The binder, a nanobody, covers a broad face of the target built mostly from β-strands, with a few loop residues and one helix residue at the edges. The target is an ATP-binding protein from *Bifidobacterium bifidum*. Every structure and every binding effect described here is computed, not measured at the bench.

Target sequence: MRRLCDALREELAGKGFHGGFALHDNGLMEDIDPDHMTLLGELLNEIAHNIIRHCPAGCEFDCSVMLHDDVAEVTQYNSVTHPADKSETAVSTRMGLGLCRDRLLHIGGMLRTEVEDGTWMLYARVPLTHQT

Starting nanobody, the first parent sequence: EVQLVESGGGLVQPGGSLRLSCAASGRTFGIIIYGWFRQAPGKGRELVASIVVRMGILYYPDSVEGRFTISRDNAKRMVYLQMNSLRAEDTAVYYCAALAIVRFGGHTLYWGQGTQVTVSS

Residues are numbered sequentially along each chain, so nanobody numbers may differ from standard antibody schemes.

The target's surface is mixed. M110, M121 and Y123 form a greasy patch, with the charged residues E73, R112, E116 and R125 around it. H24, D62 and S64 make a more polar area, and H68 and D69 lie at another part of the site. In the starting model, the binder's second loop (CDR2) covers the greasy patch: M55 touches R112, E114, M121 and Y123, and I57 touches M110, R112 and Y123. CDR3 reaches the polar area, where H107 hydrogen-bonds to D62. Framework residue L47 rests on H68 and makes a backbone hydrogen bond to D69.

## Design 1: Y59H and F104Y

Two swaps come together. In the parent sequence, Y59 in CDR2 lies against the target's H68, V71 and R125, while F104 in CDR3 touches H18 and E60.

As a variant, Y59H with F104Y is predicted to be destabilizing for binding, so the parent sequence stays. H59 hydrogen-bonds to R125 but no longer covers H68 or V71, and Y104 has no lasting contact. Framework W111 picks up N26. Histidine's smaller ring probably covers too little of the surface, though the pair can't be separated.

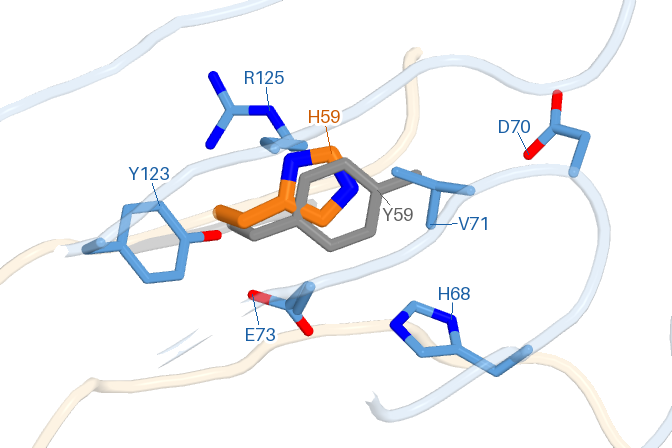
Y59H beside the target's H68, V71 and R125, with the old side chain in gray, the new one in orange and the target's residues in blue. Here and below, any dashes link polar atoms that lie close in one sampled model; a bond that most other predictions lack is treated as absent in the text.

## Design 2: S50A and F104N

S50 in CDR2 hydrogen-bonds to the target's E73. F104 again starts against H18 and E60. One swap removes a hydroxyl, and the other replaces an aromatic ring with a small polar group.

The binder bearing both swaps is predicted to engage the target far less tightly than the parent sequence, which is kept. The model finds no reliable placement, so there are no new contacts to interpret. Alanine can't replace serine's side-chain hydrogen bond, which may be part of the loss.

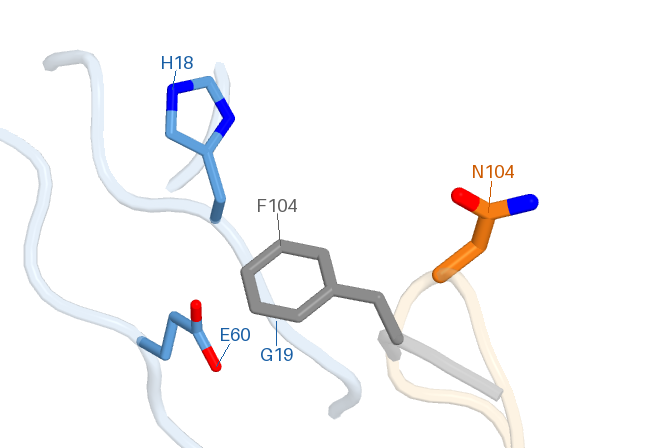
F104N laid onto the earlier design's pose, near the target's H18, G19 and E60.

## Design 3: Y59D and L99I

Y59 is the tyrosine over H68, V71 and R125. L99, in CDR3, touches the target's H24. Here Y59 becomes a short acid, and L99 becomes isoleucine, a greasy residue of the same size but a different shape.

There is reason to expect that this pair makes binding much weaker, at least by prediction, and the parent sequence is unchanged. The modelled interface is too uncertain to read residue by residue. Aspartate is far smaller than tyrosine and has no ring, so it probably can't cover the same ground.

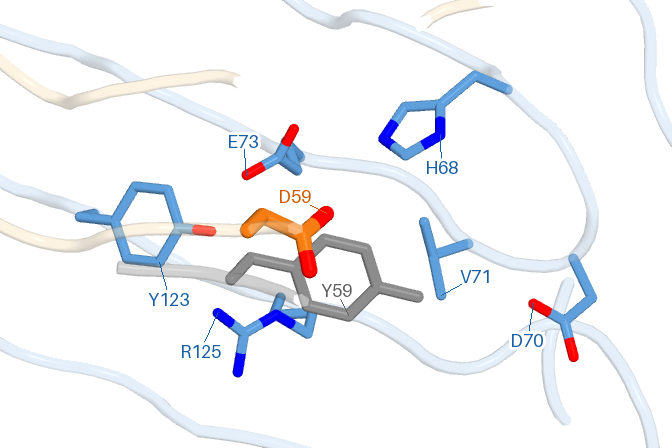
Y59D near the target's H68, V71, E73 and R125.

## Design 4: I32F and G105L

I32 in CDR1 touches the target's Y77. G105 in CDR3 makes only marginal contact with G19 and G20. Both swaps add bulk.

The verdict for I32F with G105L is strongly destabilizing for predicted binding, and the parent sequence carries on. No trustworthy pose emerges. Crowding is a plausible cause, since both side chains grow, but the model can't show which one matters.

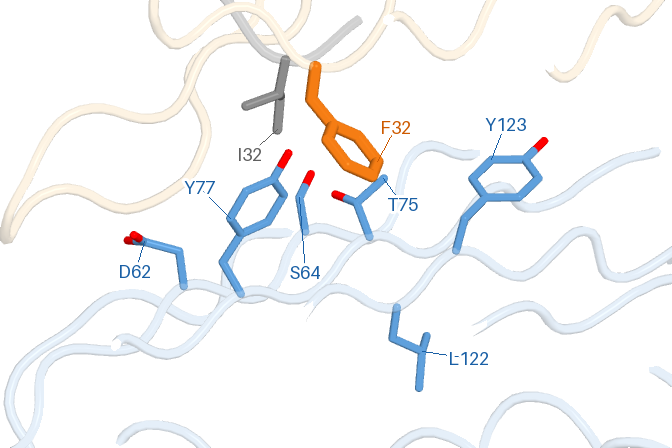
I32F near the target's T75, Y77 and Y123.

## Design 5: V52W and R54N

These swaps are close together in CDR2. V52 touches the target's Y123, and R54 lies along M121. V52 becomes a large aromatic residue, while R54 loses both length and positive charge.

The model has the binder bearing V52W and R54N engaging the target far less tightly than the parent sequence, so neither swap is kept. The placement is again unreliable. Tryptophan may be too big for valine's place, and asparagine is shorter than arginine, but the two effects are tangled.

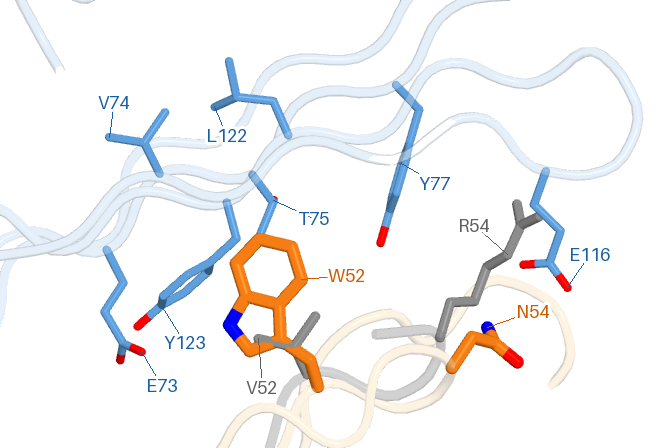
V52W and R54N laid onto the earlier design's pose, near the target's Y77, E116 and Y123.

## Design 6: L58R and Y59R

L58 makes a backbone hydrogen bond to the target's R125, and Y59 touches H68, V71 and that same R125. Both become arginine.

There is reason to expect much weaker binding from this pair, according to the prediction, and the parent sequence remains in place. The computed pose isn't dependable. Two new positive charges next to the positive R125 probably repel it.

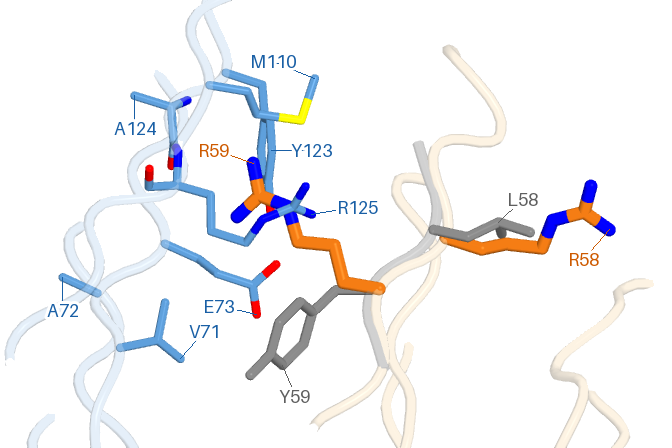
L58R and Y59R laid onto the earlier design's pose, near the target's V71, E73 and R125.

## Design 7: I33Q and F104G

I33 in CDR1 touches the target's T75, and F104 touches H18 and E60. The first swap trades a greasy side chain for a polar, uncharged one. The second removes a side chain altogether.

As a variant, I33Q with F104G is predicted to be stabilizing for binding, and it becomes the new parent sequence. Q33 hydrogen-bonds to E73, G104 has no lasting contact, and L99 now also reaches M66. A polar group suits the acidic E73, which may explain part of the gain, though F104G could contribute too.

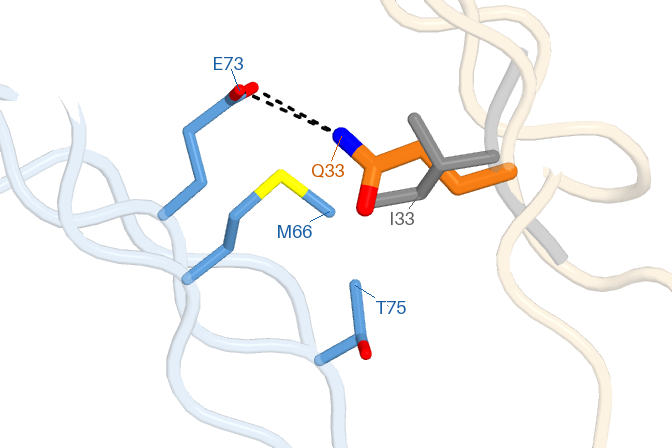
I33Q near the target's M66, E73 and T75.

## Design 8: L58E and Y59L

In the new parent sequence, L58 keeps its backbone hydrogen bond to R125, and Y59 touches H68, V71, E73 and R125. Now L58 becomes acidic, and Y59 becomes greasy but loses its ring.

The binder bearing L58E and Y59L is predicted to engage the target far less tightly than the parent sequence does, so it is dropped. E58 makes only slight contact with R125, despite their opposite charges. L59 keeps E73 and R125 but loses H68 and V71, while W111 gains N26. Leucine is smaller than tyrosine, which probably accounts for some of the lost cover.

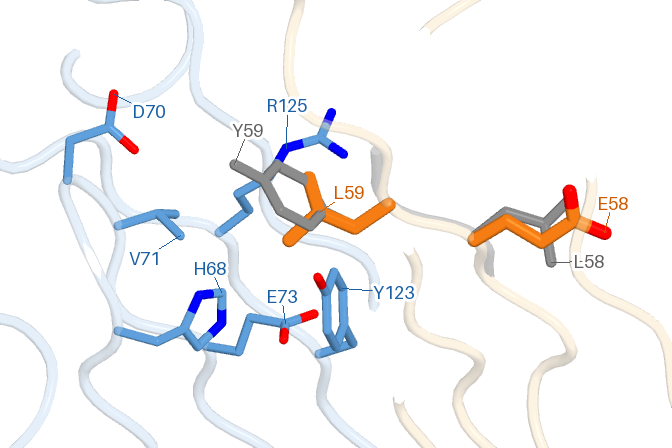
L58E and Y59L near the target's H68, V71, E73 and R125.

## Design 9: Y59I and H107W

Y59 still covers H68, V71, E73 and R125. H107 in CDR3 touches A22, H24, D62 and S64 and hydrogen-bonds to D62. The swaps put a greasy residue without a ring at 59 and a large aromatic at 107.

There is reason to expect, from the modelling, that Y59I with H107W makes binding much weaker, and the parent sequence stands. No clear pose comes with it. Tryptophan is much larger than histidine and may not fit this polar area, but Y59I may be equally to blame.

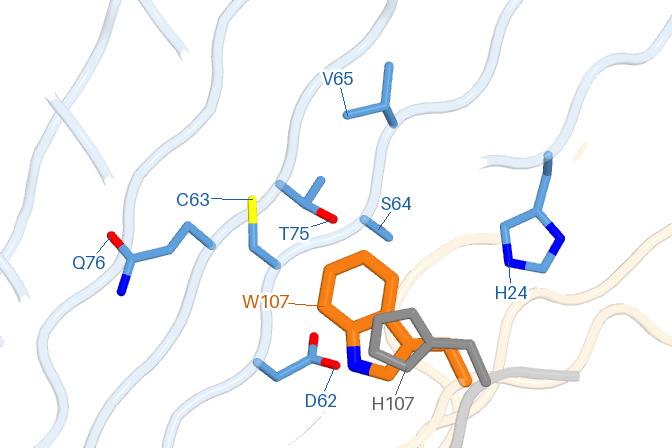
H107W laid onto the earlier design's pose, near the target's H24, D62 and S64.

## Design 10: I101A and G106Y

I101 in CDR3 touches the target's D62, while G106 has no lasting contact. One swap trims a greasy side chain, and the other adds a tyrosine.

This variant's verdict is stabilizing for predicted binding, and both swaps pass into the parent sequence. The contacts don't explain why: A101 just grazes D62, Y106 has no steady partner in this model, and I32 moves from Y77 to T75.

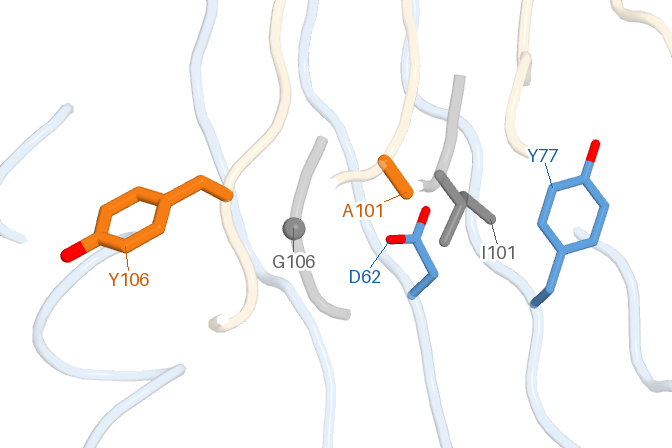
I101A and G106Y near the target's D62 and Y77.

## Design 11: Q33K

This single swap replaces Q33, which hydrogen-bonds to the target's E73, with a positively charged lysine.

The binder bearing Q33K is predicted to engage the target far less tightly than the parent sequence, which is retained. Yet K33 forms a salt bridge with E73, I32 regains Y77, G105 gains a backbone hydrogen bond with G20, and L109 reaches M66. Against this, L47 loses its backbone hydrogen bond to D69, and V52 loses T75. These losses may matter, but the contacts don't account for so large a drop.

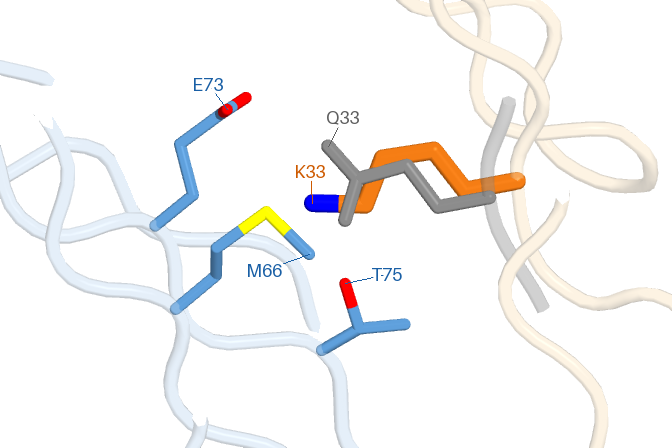
Q33K near the target's M66, E73 and T75.

## Design 12: Q33K and H107T

Q33K returns, now with H107T. H107 touches G20, A22, H24 and S64, hydrogen-bonds to D62, and makes a backbone hydrogen bond to H24. Threonine is smaller but still polar.

There is reason to expect that this pair makes binding neither stronger nor weaker, as far as the prediction can tell, and the parent sequence stays. K33 again has its salt bridge with E73. T107 keeps the backbone hydrogen bond to H24 and adds side-chain hydrogen bonds to H24 and S64. R54 forms a salt bridge with E116. H107T may be offsetting the cost of Q33K.

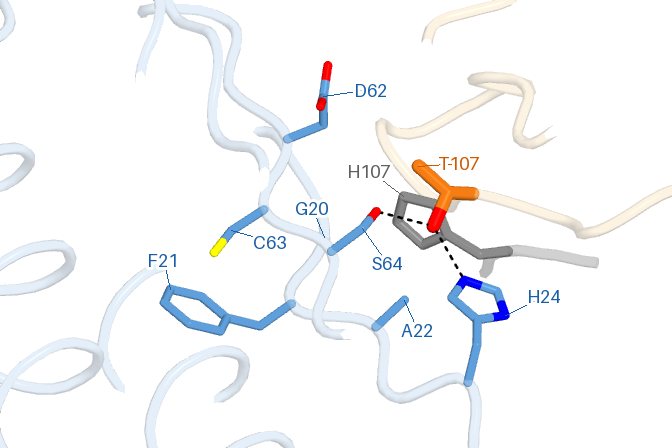
H107T, from the pair with Q33K, near the target's H24, D62 and S64.

## Design 13: R54P

R54 touches the target's Y77, T119 and M121. Proline is shorter, uncharged and more rigid.

As a variant, R54P is predicted to be strongly destabilizing for binding, and the parent sequence keeps its arginine. P54 retains only M121. Nearby, M55 gains T113 but loses L122, and I32 loses T75. With no other swap present, the drop belongs to R54P, probably because the long side chain is gone.

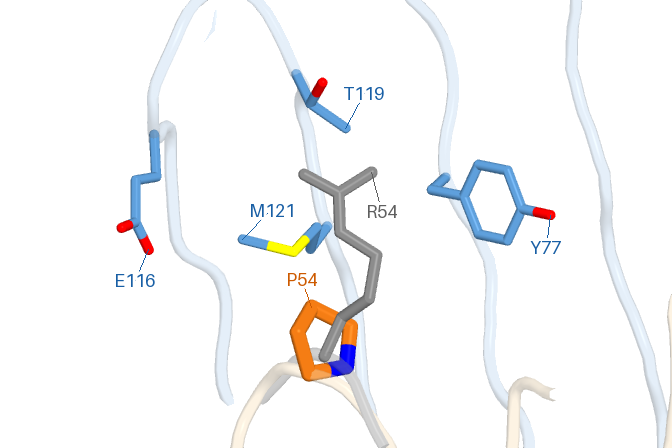
R54P near the target's Y77, E116, T119 and M121.

## Design 14: S50N and Y59R

S50 hydrogen-bonds to E73, and Y59 covers H68, V71, E73 and R125. Asparagine is polar but larger than serine, and arginine brings a positive charge.

The binder bearing S50N and Y59R is modelled as engaging the target far less tightly than the parent sequence, so neither swap is carried forward. Its pose can't be trusted. Arginine near R125 again puts like charges together, a likely but unisolated cause.

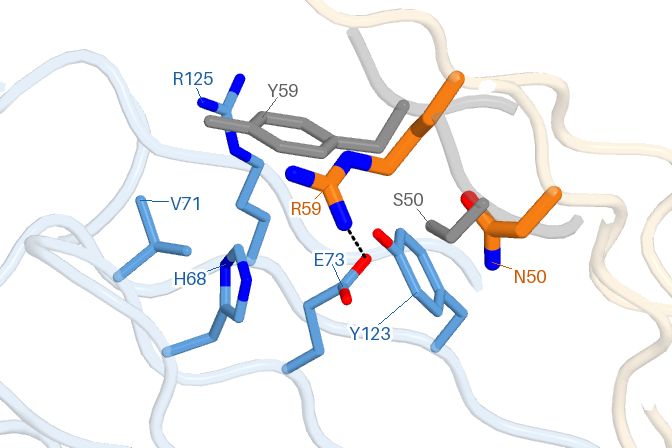
S50N and Y59R near the target's H68, V71, E73 and R125.

## Design 15: I57L and L99I

I57 touches the target's R112 and Y123, and L99 touches H24. Each swap exchanges one greasy side chain for another of equal size and different shape.

There is reason to expect weaker binding from this pair, by prediction, and the parent sequence is unchanged. L57 keeps both partners, I99 adds M66, and R54 hydrogen-bonds to T119. H107 gives up H24 for C63. The contacts offer no clear reason for the loss.

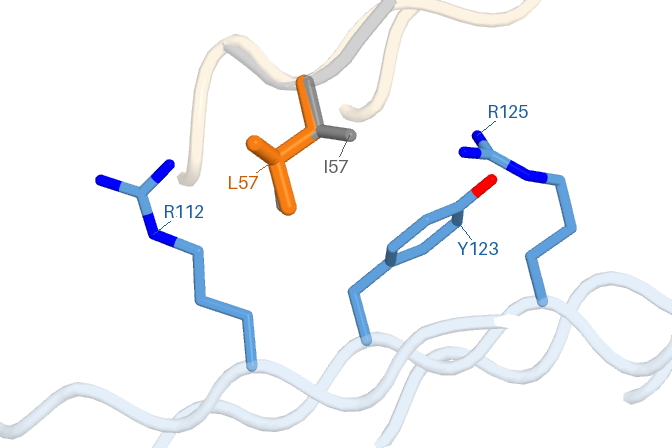
I57L near the target's R112, Y123 and R125.

## Design 16: H107T

H107T now appears alone. The parent's H107 still touches G20, A22, H24 and S64, with hydrogen bonds to D62 and, through its backbone, to H24.

The verdict for H107T is stabilizing for predicted binding, and it becomes the parent sequence. T107 keeps the backbone hydrogen bond to H24 and adds side-chain ones to H24 and S64, while R54 gains a salt bridge with E116. A small polar side chain seems to suit this area.

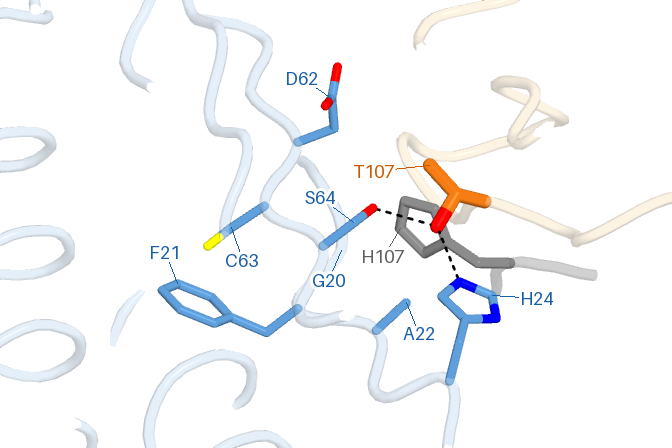
H107T on its own, near the target's H24, D62 and S64.

This last parent sequence is the best design overall, and is predicted to bind far better than the start. It carries I33Q, I101A, F104G, G106Y and H107T.

Final sequence: EVQLVESGGGLVQPGGSLRLSCAASGRTFGIIQYGWFRQAPGKGRELVASIVVRMGILYYPDSVEGRFTISRDNAKRMVYLQMNSLRAEDTAVYYCAALAAVRGGYTTLYWGQGTQVTVSS

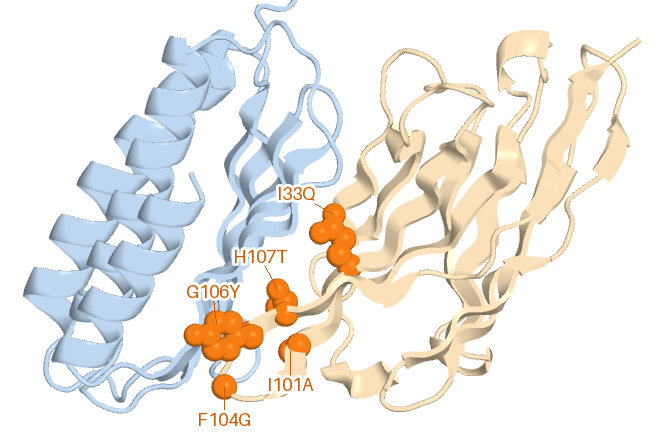
The whole final complex, with the target in pale blue, the binder in pale orange and the side chains that differ from the start as orange spheres.

## What this target wants from a binder

The predictions favor a large aromatic at 59. Tyrosine there covers H68, E73 and R125, and histidine, aspartate, arginine, leucine and isoleucine all accompany losses, though always with a second swap. Near E73, they favor small, polar S50 and uncharged Q33. Lysine at 33 does badly alone and appears to cancel the benefit of H107T, despite its salt bridge.

Position 54 calls for a long, positive side chain that can reach E116, and R54P alone shows a large predicted cost. Position 107 favors a small polar residue facing H24 and S64. The greasy residues M55 and I57 cover the patch around Y123, but M55 is never varied, and I57L is tested only alongside L99I.

In CDR3, alanine at 101 and tyrosine at 106 are favored as a pair. In the final model, Y106 hydrogen-bonds to R9. Glycine at 104 is tolerated, but its own effect is unknown.

The predictions advise against extra positive charge near R125 and, more tentatively, against added bulk at 32, 52, 105 and 107. They also warn that a new salt bridge or hydrogen bond doesn't guarantee a better binder.